Student: The target is a DUF1797 family protein from Bacillaceae, possibly just one domain: MNQQEVKNILMNLQNKQYIESDITHTFSENNTAVFSVKYLKNDQTFEVIQIETNSLQRFDNVDSAVHCINNLIAK

The starting antibody Fv, numbered sequentially along each chain, is: VH: QVQLQQSGAELVRPGTSVKMSCKAAGYTFTFYYMGWIKQRPGHGLEWIGDINPRNGKTNYNEKFKVKATLTADTSSVTAYMQLSSLTSEDSAIYYCTRVLALLNVYWGQGTLVTVSA VL: DIVMTQSPSSLAMSVGQKVTLSCKSSQSLQSSYPSDNYLAWYQQKPGQSPKMLVYFASTRASGVPDRFIGSGSGTDFTLTISSVQAEDLADYFCQQFLQRPPTFGAGTKLELK

Backbone model:
């Protein structure tokens, strides 16, 4: 998955309008989920979750979140 | 809807072992660690450890490393905790939790263990 | 281990009053970059399991009423209930989630007069 595809996914999360819950996008490698991302609209924040380590990082802008995700994909 | 259903209360004698269960529903079991928390009146909340259900890797509080054994079974979507060599200090409510980044986001209803001298 | 100290141990209040609960950590819970404070608050009503109210010091968990306001940084944190309701009768715990073992404060018991 290239950087523009990642950015398009994150911008789509940012623009979704759901009343009851935030939407999470899960990225998979070889049919195994490796990380997920959600956007907290009220806090204007992306949450990036690494499933293997059960770790969480927050980013306040799309470009920082894209950078984090590209580094996770490159591994 | 996330649910963590824990096994029923246990009345046990000192020196024995007990194994309790936590059945998960409403989410992908292998995406989150399962944590275990001890609660005693007057002693607050203590983290026992967590387990990654995907690979069985565990992390223990050093205080509980000999006392507790954590396992998970992905086929039954159930996590387990065994407590060994029970003493009166082990009488408590034990919670399983669905964990993200050491946050206890969802909690089971608790399993009461009473160690009767 | 990071020691979490809560005050007061108990508090009695009337419906509609403002409540401020204190939590202090033995070392800073603030990360360097991105700078976040790794502090959570939990509510435990009588006979129930704890429920997460706030994480990262000030972010309310989903479905938590706006009257619950987390604040603070570094070593000093507060949970404010802007107008206490009858259903807020509970024990309140803070927790650091910066490092293993995650550790909890001893709790504050909120009672209604």
């Amino acid at each position: 998955m290239n950087q523009q595809e990642v950015k398009n996914i994150l911008m789509n999360l940012q623009n979704k309008q759901y009343i009851e819950s935030d939407i999470t996008h899960t990225f998979s490698e070889n049919n195994t989920a490796v990380f997920s991302v959600k956007y907290l609209k009220n806090d204007q924040t992306f949450e990036v979750i690494q499933i293997e380590t059960n770790s969480l990082q927050r980013f306040d802008n799309v470009d920082s979140a894209v950078h984090c995700i590209n580094n996770l994909i490159a591994k | 809807q996330v649910q963590l259903q824990q096994s029923g209360a246990e009345l046990v004698r000192p020196g024995t072992s007990v194994k309790m269960s936590c059945k998960a529903a409403g989410y992908t079991f292998t995406f989150y660690y399962m944590g275990w928390i001890k609660q005693r009146p007057g002693h607050g909340l203590e983290w026992i450890g967590d387990i990654n259900p995907r690979n069985g890797k565990t992390n223990y509080n050093e205080k509980f490393k000999v006392k507790a054994t954590l396992t998970a079974d992905t086929s039954s979507v159930t996590a387990y905790m065994q407590l060994s060599s029970l003493t009166s200090e082990d009488s408590a409510i034990y919670y399983c939790t669905r964990v993200l980044a050491l946050l206890n986001v969802y909690w089971g209803q608790g399993t009461l263990v009473t160690v009767s001298a | 281990d990071i020691v979490m100290t809560q005050s007061p141990s108990s508090l009695a209040m009337s419906v509609g009053q403002k409540v401020t609960l204190s939590c202090k950590s033995s070392q800073s819970l603030q990360s360097s970059y991105p700078s976040d404070n790794y502090l959570a608050w939990y509510q435990q009503k009588p006979g129930q399991s704890p429920k997460m109210l706030v994480y990262f010091a000030s972010t309310r968990a989903s479905g938590v009423p706006d009257r619950f306001i987390g604040s603070g940084s570094g070593t000093d944190f507060t949970l404010t209930i802007s107008s206490v309701q009858a259903e807020d009768l509970a024990d309140y715990f803070c927790q650091q989630f910066l490092q293993r073992p995650p550790t909890f404060g001893a709790g504050t018991k909120l009672e209604l007069k």

Where do they meet?

Tutor: Every structure and outcome here is computed, not measured. VH covers target Ala33, Ile49 and Ile51 through Asn54, while VL reaches target Glu47, Leu56 and Arg58. Each trial alters the template, the best design so far.

Student: Is VH Y33V + VH N55D + VL F56Y likely to improve, impair or maintain binding?

Tutor: Likely to impair it greatly, with no reliable pose. Valine cannot reproduce VH Tyr33's hydrogen bond to target Glu52's backbone, and aspartate at VH 55 may repel that glutamate.

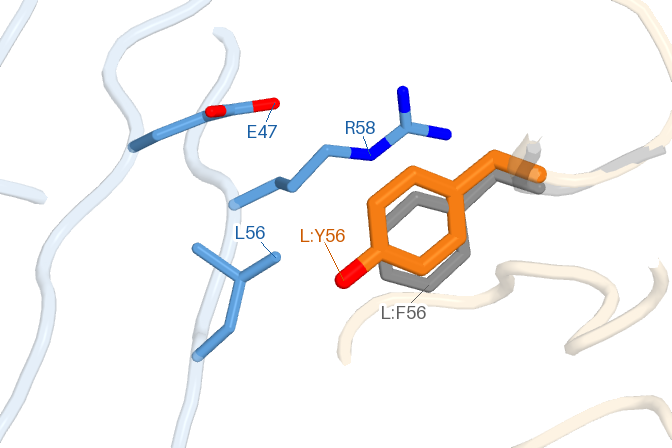
VL F56Y overlaid on the template's pose near target Glu47, Leu56 and Arg58, with the old side chain gray, the new orange and the target blue. In every panel, a dashed line is a polar contact in that particular model; the description keeps to bonds found in a majority of the models.

Student: Is VH Y32L + Y33N + R54N + V99F beneficial, detrimental or neutral?

Tutor: Very detrimental, as predicted; the pose is unresolved. Two short asparagines probably cannot replace VH Tyr33's packing on target Thr53 and Asn54, or VH Arg54's bond to target Ala33's backbone.

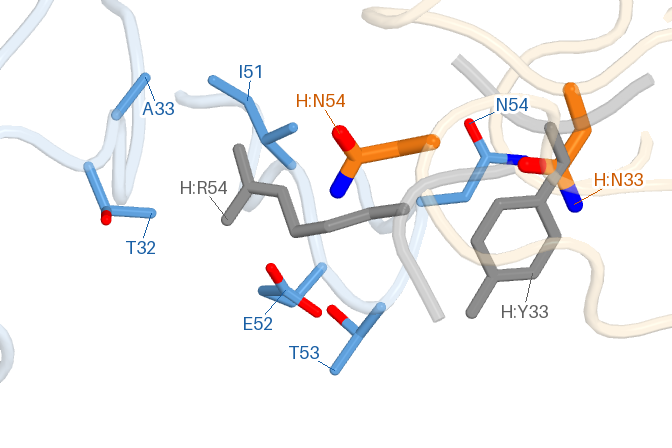
VH Y33N + R54N near target Ala33 and Glu52 through Asn54.

Student: Should I expect a boost from VH F31V + VH R54N + VL P34V + VL F56M?

Tutor: No, expect a steep decline and uncertain docking. Two packing rings disappear: VH Phe31 from target Thr26, Ala33 and Ile51, and VL Phe56 from target Leu56 and Arg58.

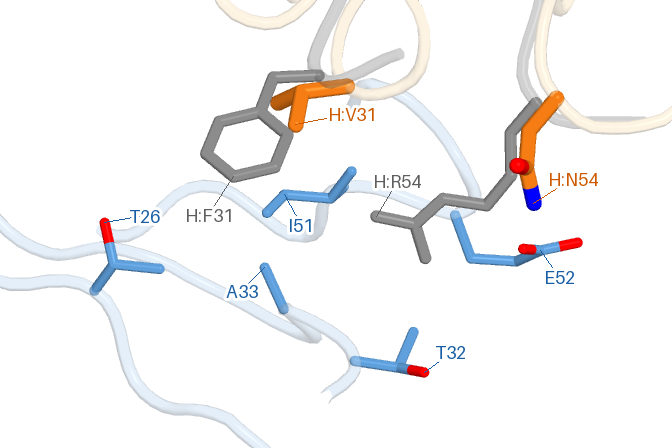
VH F31V + R54N overlaid on the template's pose near target Thr26, Ala33 and Ile51.

Student: Does VH R54Y + VL F56T outperform the template?

Tutor: It is predicted to underperform badly, without a settled pose. Tyrosine may miss arginine's bond to target Ala33, and threonine offers target Leu56 less surface.

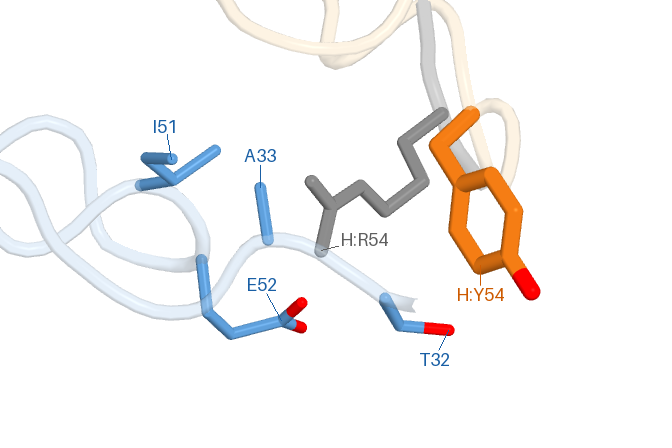
VH R54Y overlaid on the template's pose near target Thr32 and Ala33.

Student: What affinity change is expected for VH F31I + Y33R + L102Q?

Tutor: A large predicted decrease, with no dependable placement. Losing the rings beside target Ile51 and Thr53 may matter most, since VH Leu102 only grazes target Asn54.

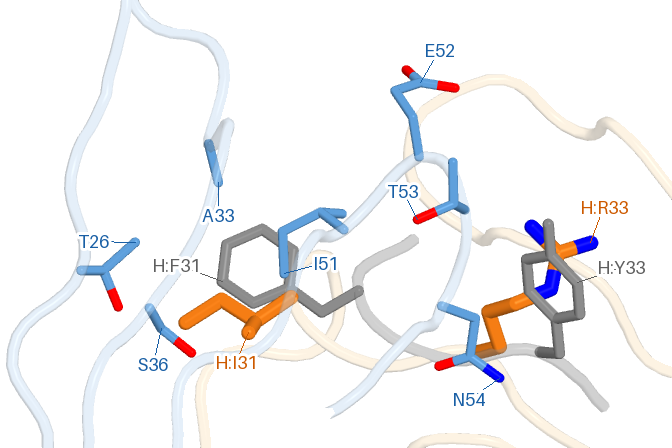
VH F31I + Y33R near target Ala33 and Ile51 through Asn54.

Student: Is binding diminished with VH L100F + VL Y55L?

Tutor: Yes, sharply in the prediction, and the pose is unclear. Phenylalanine may crowd target Ile49, while leucine cannot keep VL Tyr55's hydrogen bond to target Glu47.

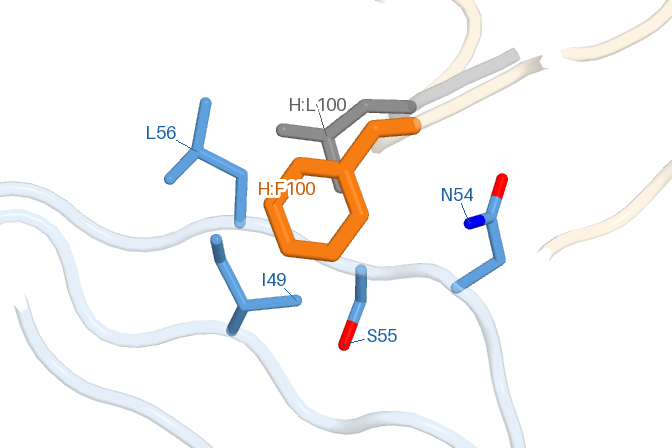
VH L100F overlaid on the template's pose near target Ile49 and Asn54.

Student: How would you estimate the effect of VL S32H + T59K?

Tutor: It likely impairs binding severely, leaving no credible pose. VL Ser32 has no lasting contact, but VL Thr59 hydrogen-bonds to target Arg58, which lysine could repel.

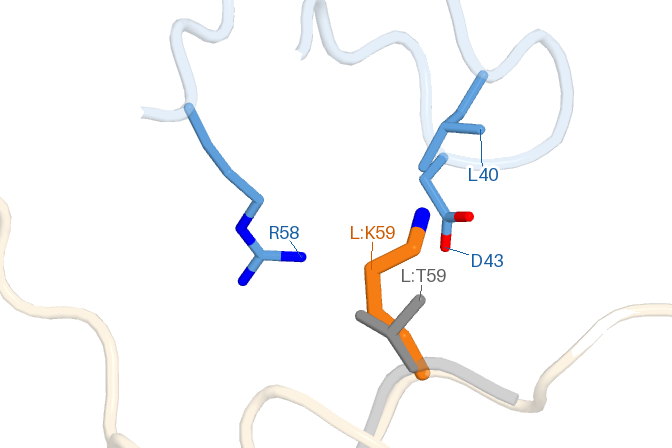
VL T59K overlaid on the template's pose near target Asp43 and Arg58.

Student: Which label suits VH Y33M + VH V99W + VH A101F + VL F56P?

Tutor: Strongly detrimental by prediction, with docking unresolved. VH Val99 and Ala101 bond to target Asn54 through their backbones, and bulky rings might prevent that close approach.

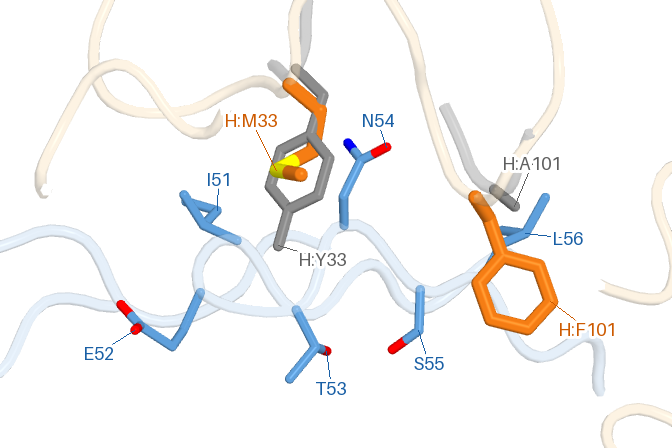
VH A101F + Y33M overlaid on the template's pose near target Glu52 through Leu56.

Student: Should VH Y32I + VH V99A + VL F56R + VL T59F boost binding?

Tutor: No, expect a major decline and no trustworthy pose. Arginine at VL 56 would put like charges together at target Arg58, which also loses its threonine partner.

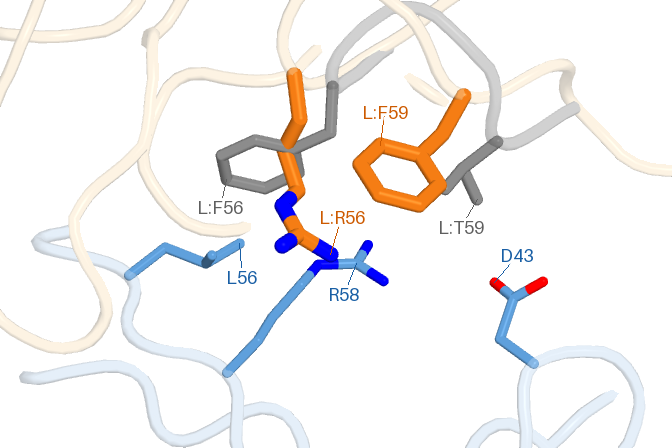
VL F56R + T59F near target Asp43, Leu56 and Arg58.

Student: Does VH V99L + VH A101F + VL D36N beat the template?

Tutor: It falls far short in the prediction, with placement uncertain. Neutralizing VL Asp36 removes a salt bridge to target Arg58, and the larger VH residues may crowd target Asn54.

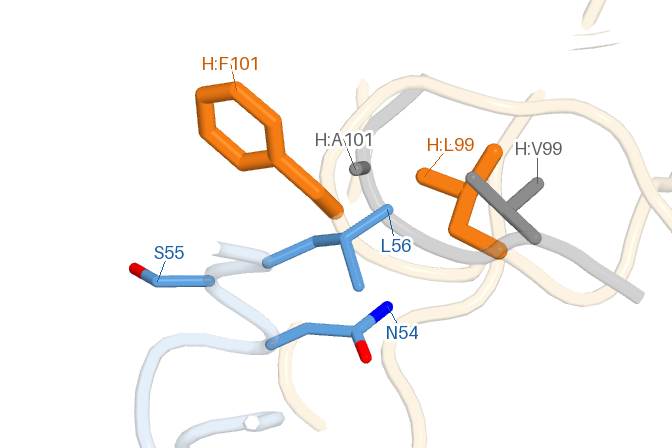
VH A101F + V99L near target Asn54, Ser55 and Leu56.

Student: How should affinity shift with VH F31Y + VL P34I + VL Y55E?

Tutor: Far downward, as computed, with no clear pose. Glutamate at VL 55 would face target Glu47, plausibly turning a hydrogen bond into repulsion.

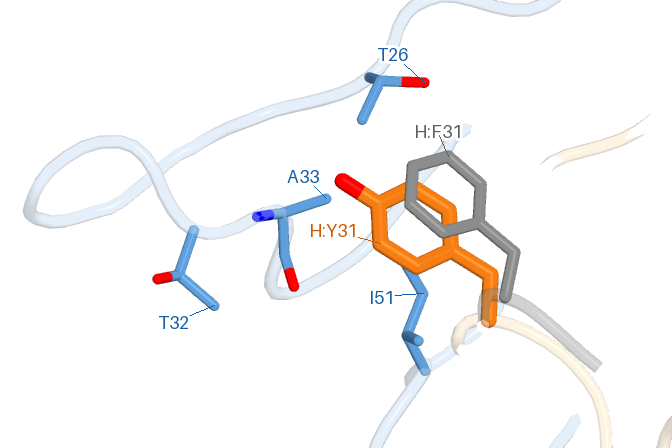
VH F31Y overlaid on the template's pose near target Thr26, Ala33 and Ile51.

Student: Does VH Y32R + N52P diminish binding?

Tutor: No, predicted binding is about the same, so the template stays. VH 32 goes from brushing target Asn54 to packing against target Ile49. Proline gives up VH Asn52's bond to target Glu52's backbone, and VH Ala101 loses one to target Asn54. The gain may offset the losses.

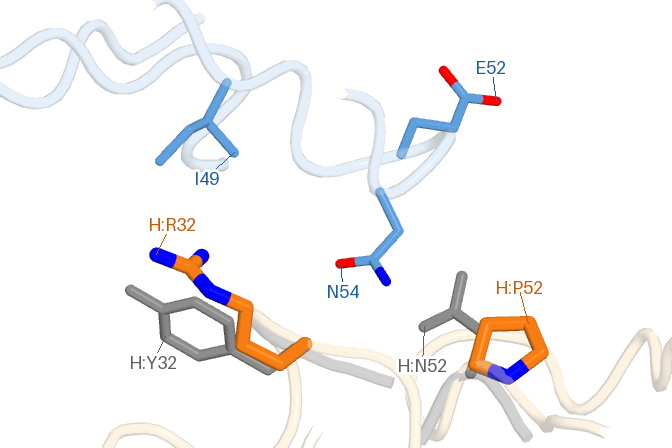
VH Y32R + N52P near target Ile49, Glu52 and Asn54.

Student: What is your estimate for VH Y33F + VL Y33S + VL Y55R?

Tutor: It likely improves binding, and becomes the template. At VL 55, a framework position, the hydrogen bond to target Glu47 becomes a salt bridge, a plausible source of the gain. VH Phe33 loses the bond to target Glu52 but still packs on target Thr53 and Asn54, suggesting the ring matters more than the hydroxyl. Neither residue at VL 33 makes steady contact.

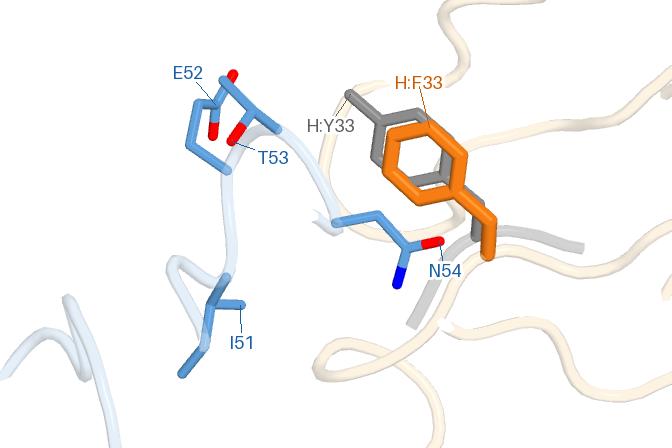
VH Y33F near target Glu52, Thr53 and Asn54.

Student: How would you label VH R54V + VH L102Y + VL F56Y + VL T59Y?

Tutor: Highly detrimental in the prediction, with no firm pose. Valine cannot mimic VH Arg54's bond to target Ala33, and the VL tyrosines may crowd target Arg58.

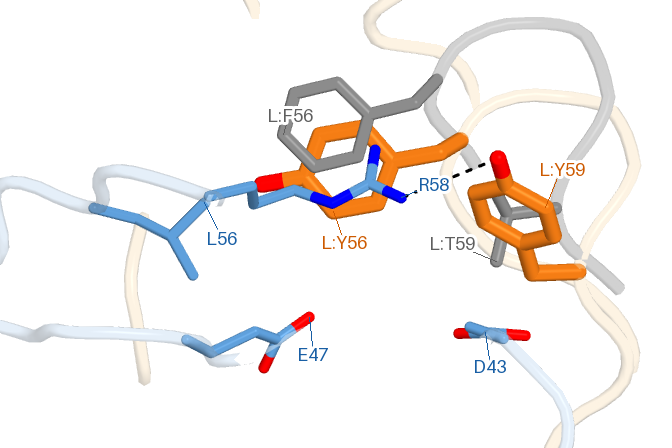
VL F56Y + T59Y near target Asp43, Leu56 and Arg58.

Student: Should I expect a boost from VH T30D + VH F31E + VH A101N + VL T59S?

Tutor: Yes, a boost is predicted, and these swaps join the template. VH Asn101 keeps the backbone bonds to target Asn54, adds packing on target Ser55 and Leu56, and hydrogen-bonds to Leu56's backbone. An amide suits such exposed strand backbone.

VL Ser59 bonds to target Asp43 instead of Arg58. VH Glu31 keeps contact with target Ile51 but leaves Ala33, so that ring is dispensable here, and VH 30 still just brushes Ile51. No swap earns the credit alone.

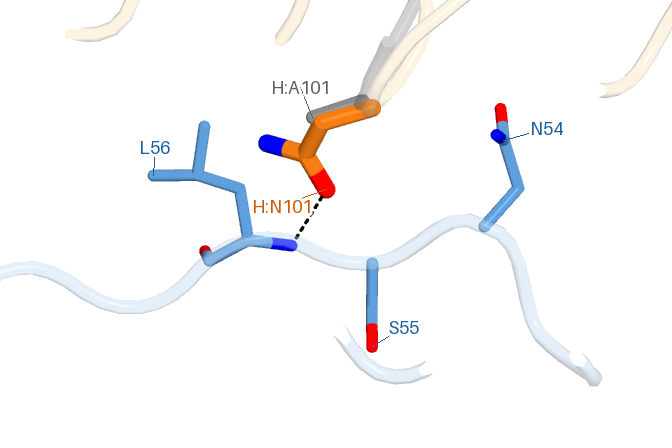
VH A101N near target Asn54, Ser55 and Leu56.

Student: Does VH Y32F + V105E outperform the template?

Tutor: It is predicted to, and both swaps carry forward. VH 32 still only skims target Asn54, and VH 105 makes no steady contact either way. VH Leu100 gains packing on target Asn54, but the swapped residues' own contacts don't explain the improvement.

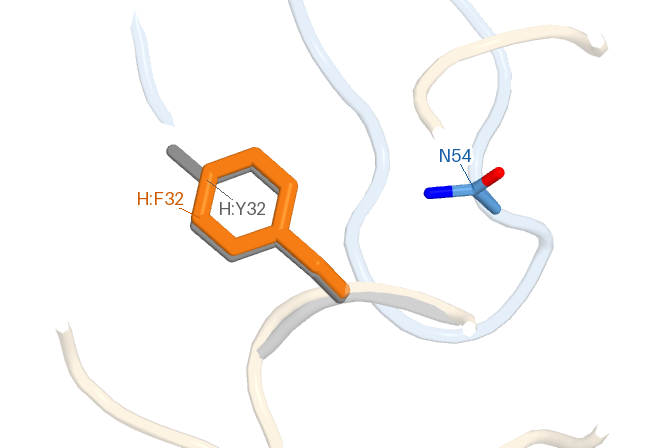
VH Y32F near target Asn54.

Student: What affinity change do you expect from VH L102A + VL F56L?

Tutor: A large computed decrease, with the pose in doubt. Leucine may not replace the flat ring against target Leu56 and Arg58, though trimming VH Leu102 could also unsettle its loop.

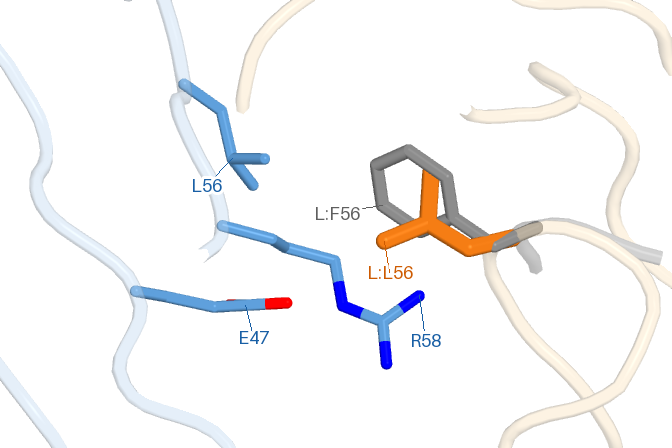
VL F56L near target Glu47, Leu56 and Arg58.

Student: Is binding diminished with VH F33L + V99T?

Tutor: Yes, greatly, in the prediction. VH Leu33 retains target Asn54 but loses Thr53, while VH Thr99 keeps its backbone bond to Asn54. VH Asn52 and Asn101 lose their bonds to the backbones of target Glu52 and Leu56, so these swaps may loosen the wider fit.

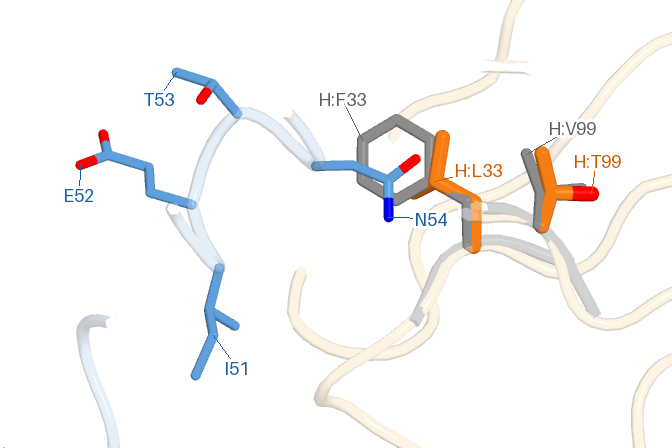
VH F33L + V99T near target Glu52, Thr53 and Asn54.

Student: Which design is best overall?

Tutor: The template completed by VH Y32F + V105E. It is predicted to bind far better than the start, with moderate confidence in its interface: VH: QVQLQQSGAELVRPGTSVKMSCKAAGYTFDEFFMGWIKQRPGHGLEWIGDINPRNGKTNYNEKFKVKATLTADTSSVTAYMQLSSLTSEDSAIYYCTRVLNLLNEYWGQGTLVTVSA VL: DIVMTQSPSSLAMSVGQKVTLSCKSSQSLQSSSPSDNYLAWYQQKPGQSPKMLVRFASSRASGVPDRFIGSGSGTDFTLTISSVQAEDLADYFCQQFLQRPPTFGAGTKLELK

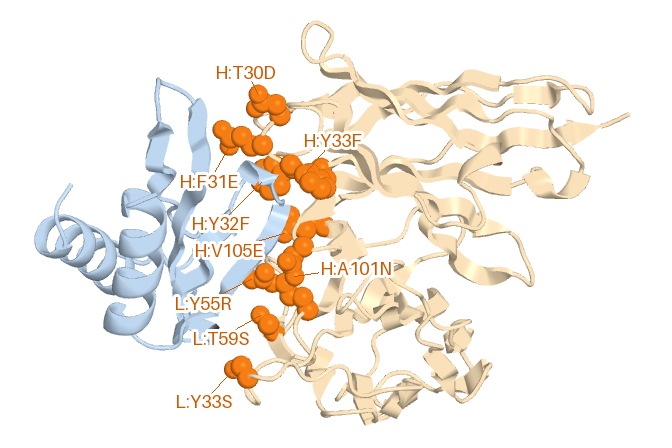
The final complex, with the target pale blue, the binder pale orange and side chains changed from the start as orange spheres.

Student: So what does this target want?

Tutor: Around target Asn54, the predictions favor a ring at VH 33, valine and leucine at VH 99 and 100, and asparagine at VH 101 reaching target Leu56. VH Asn52 and Arg54 bond to target backbone, though Asn52 appears negotiable.

On VL, they favor complementary charges, Arg55 against target Glu47 and Asp36 against target Arg58. Phe56 covers target Leu56 and Arg58, and a small hydroxyl residue at VL 59 reaches target Asp43.

They disfavor like charges facing target Glu47 or Arg58, bulky rings at VH 99 to 101, and replacing VH Arg54 or VL Phe56. Every trial combines swaps, so each of these preferences remains an inference.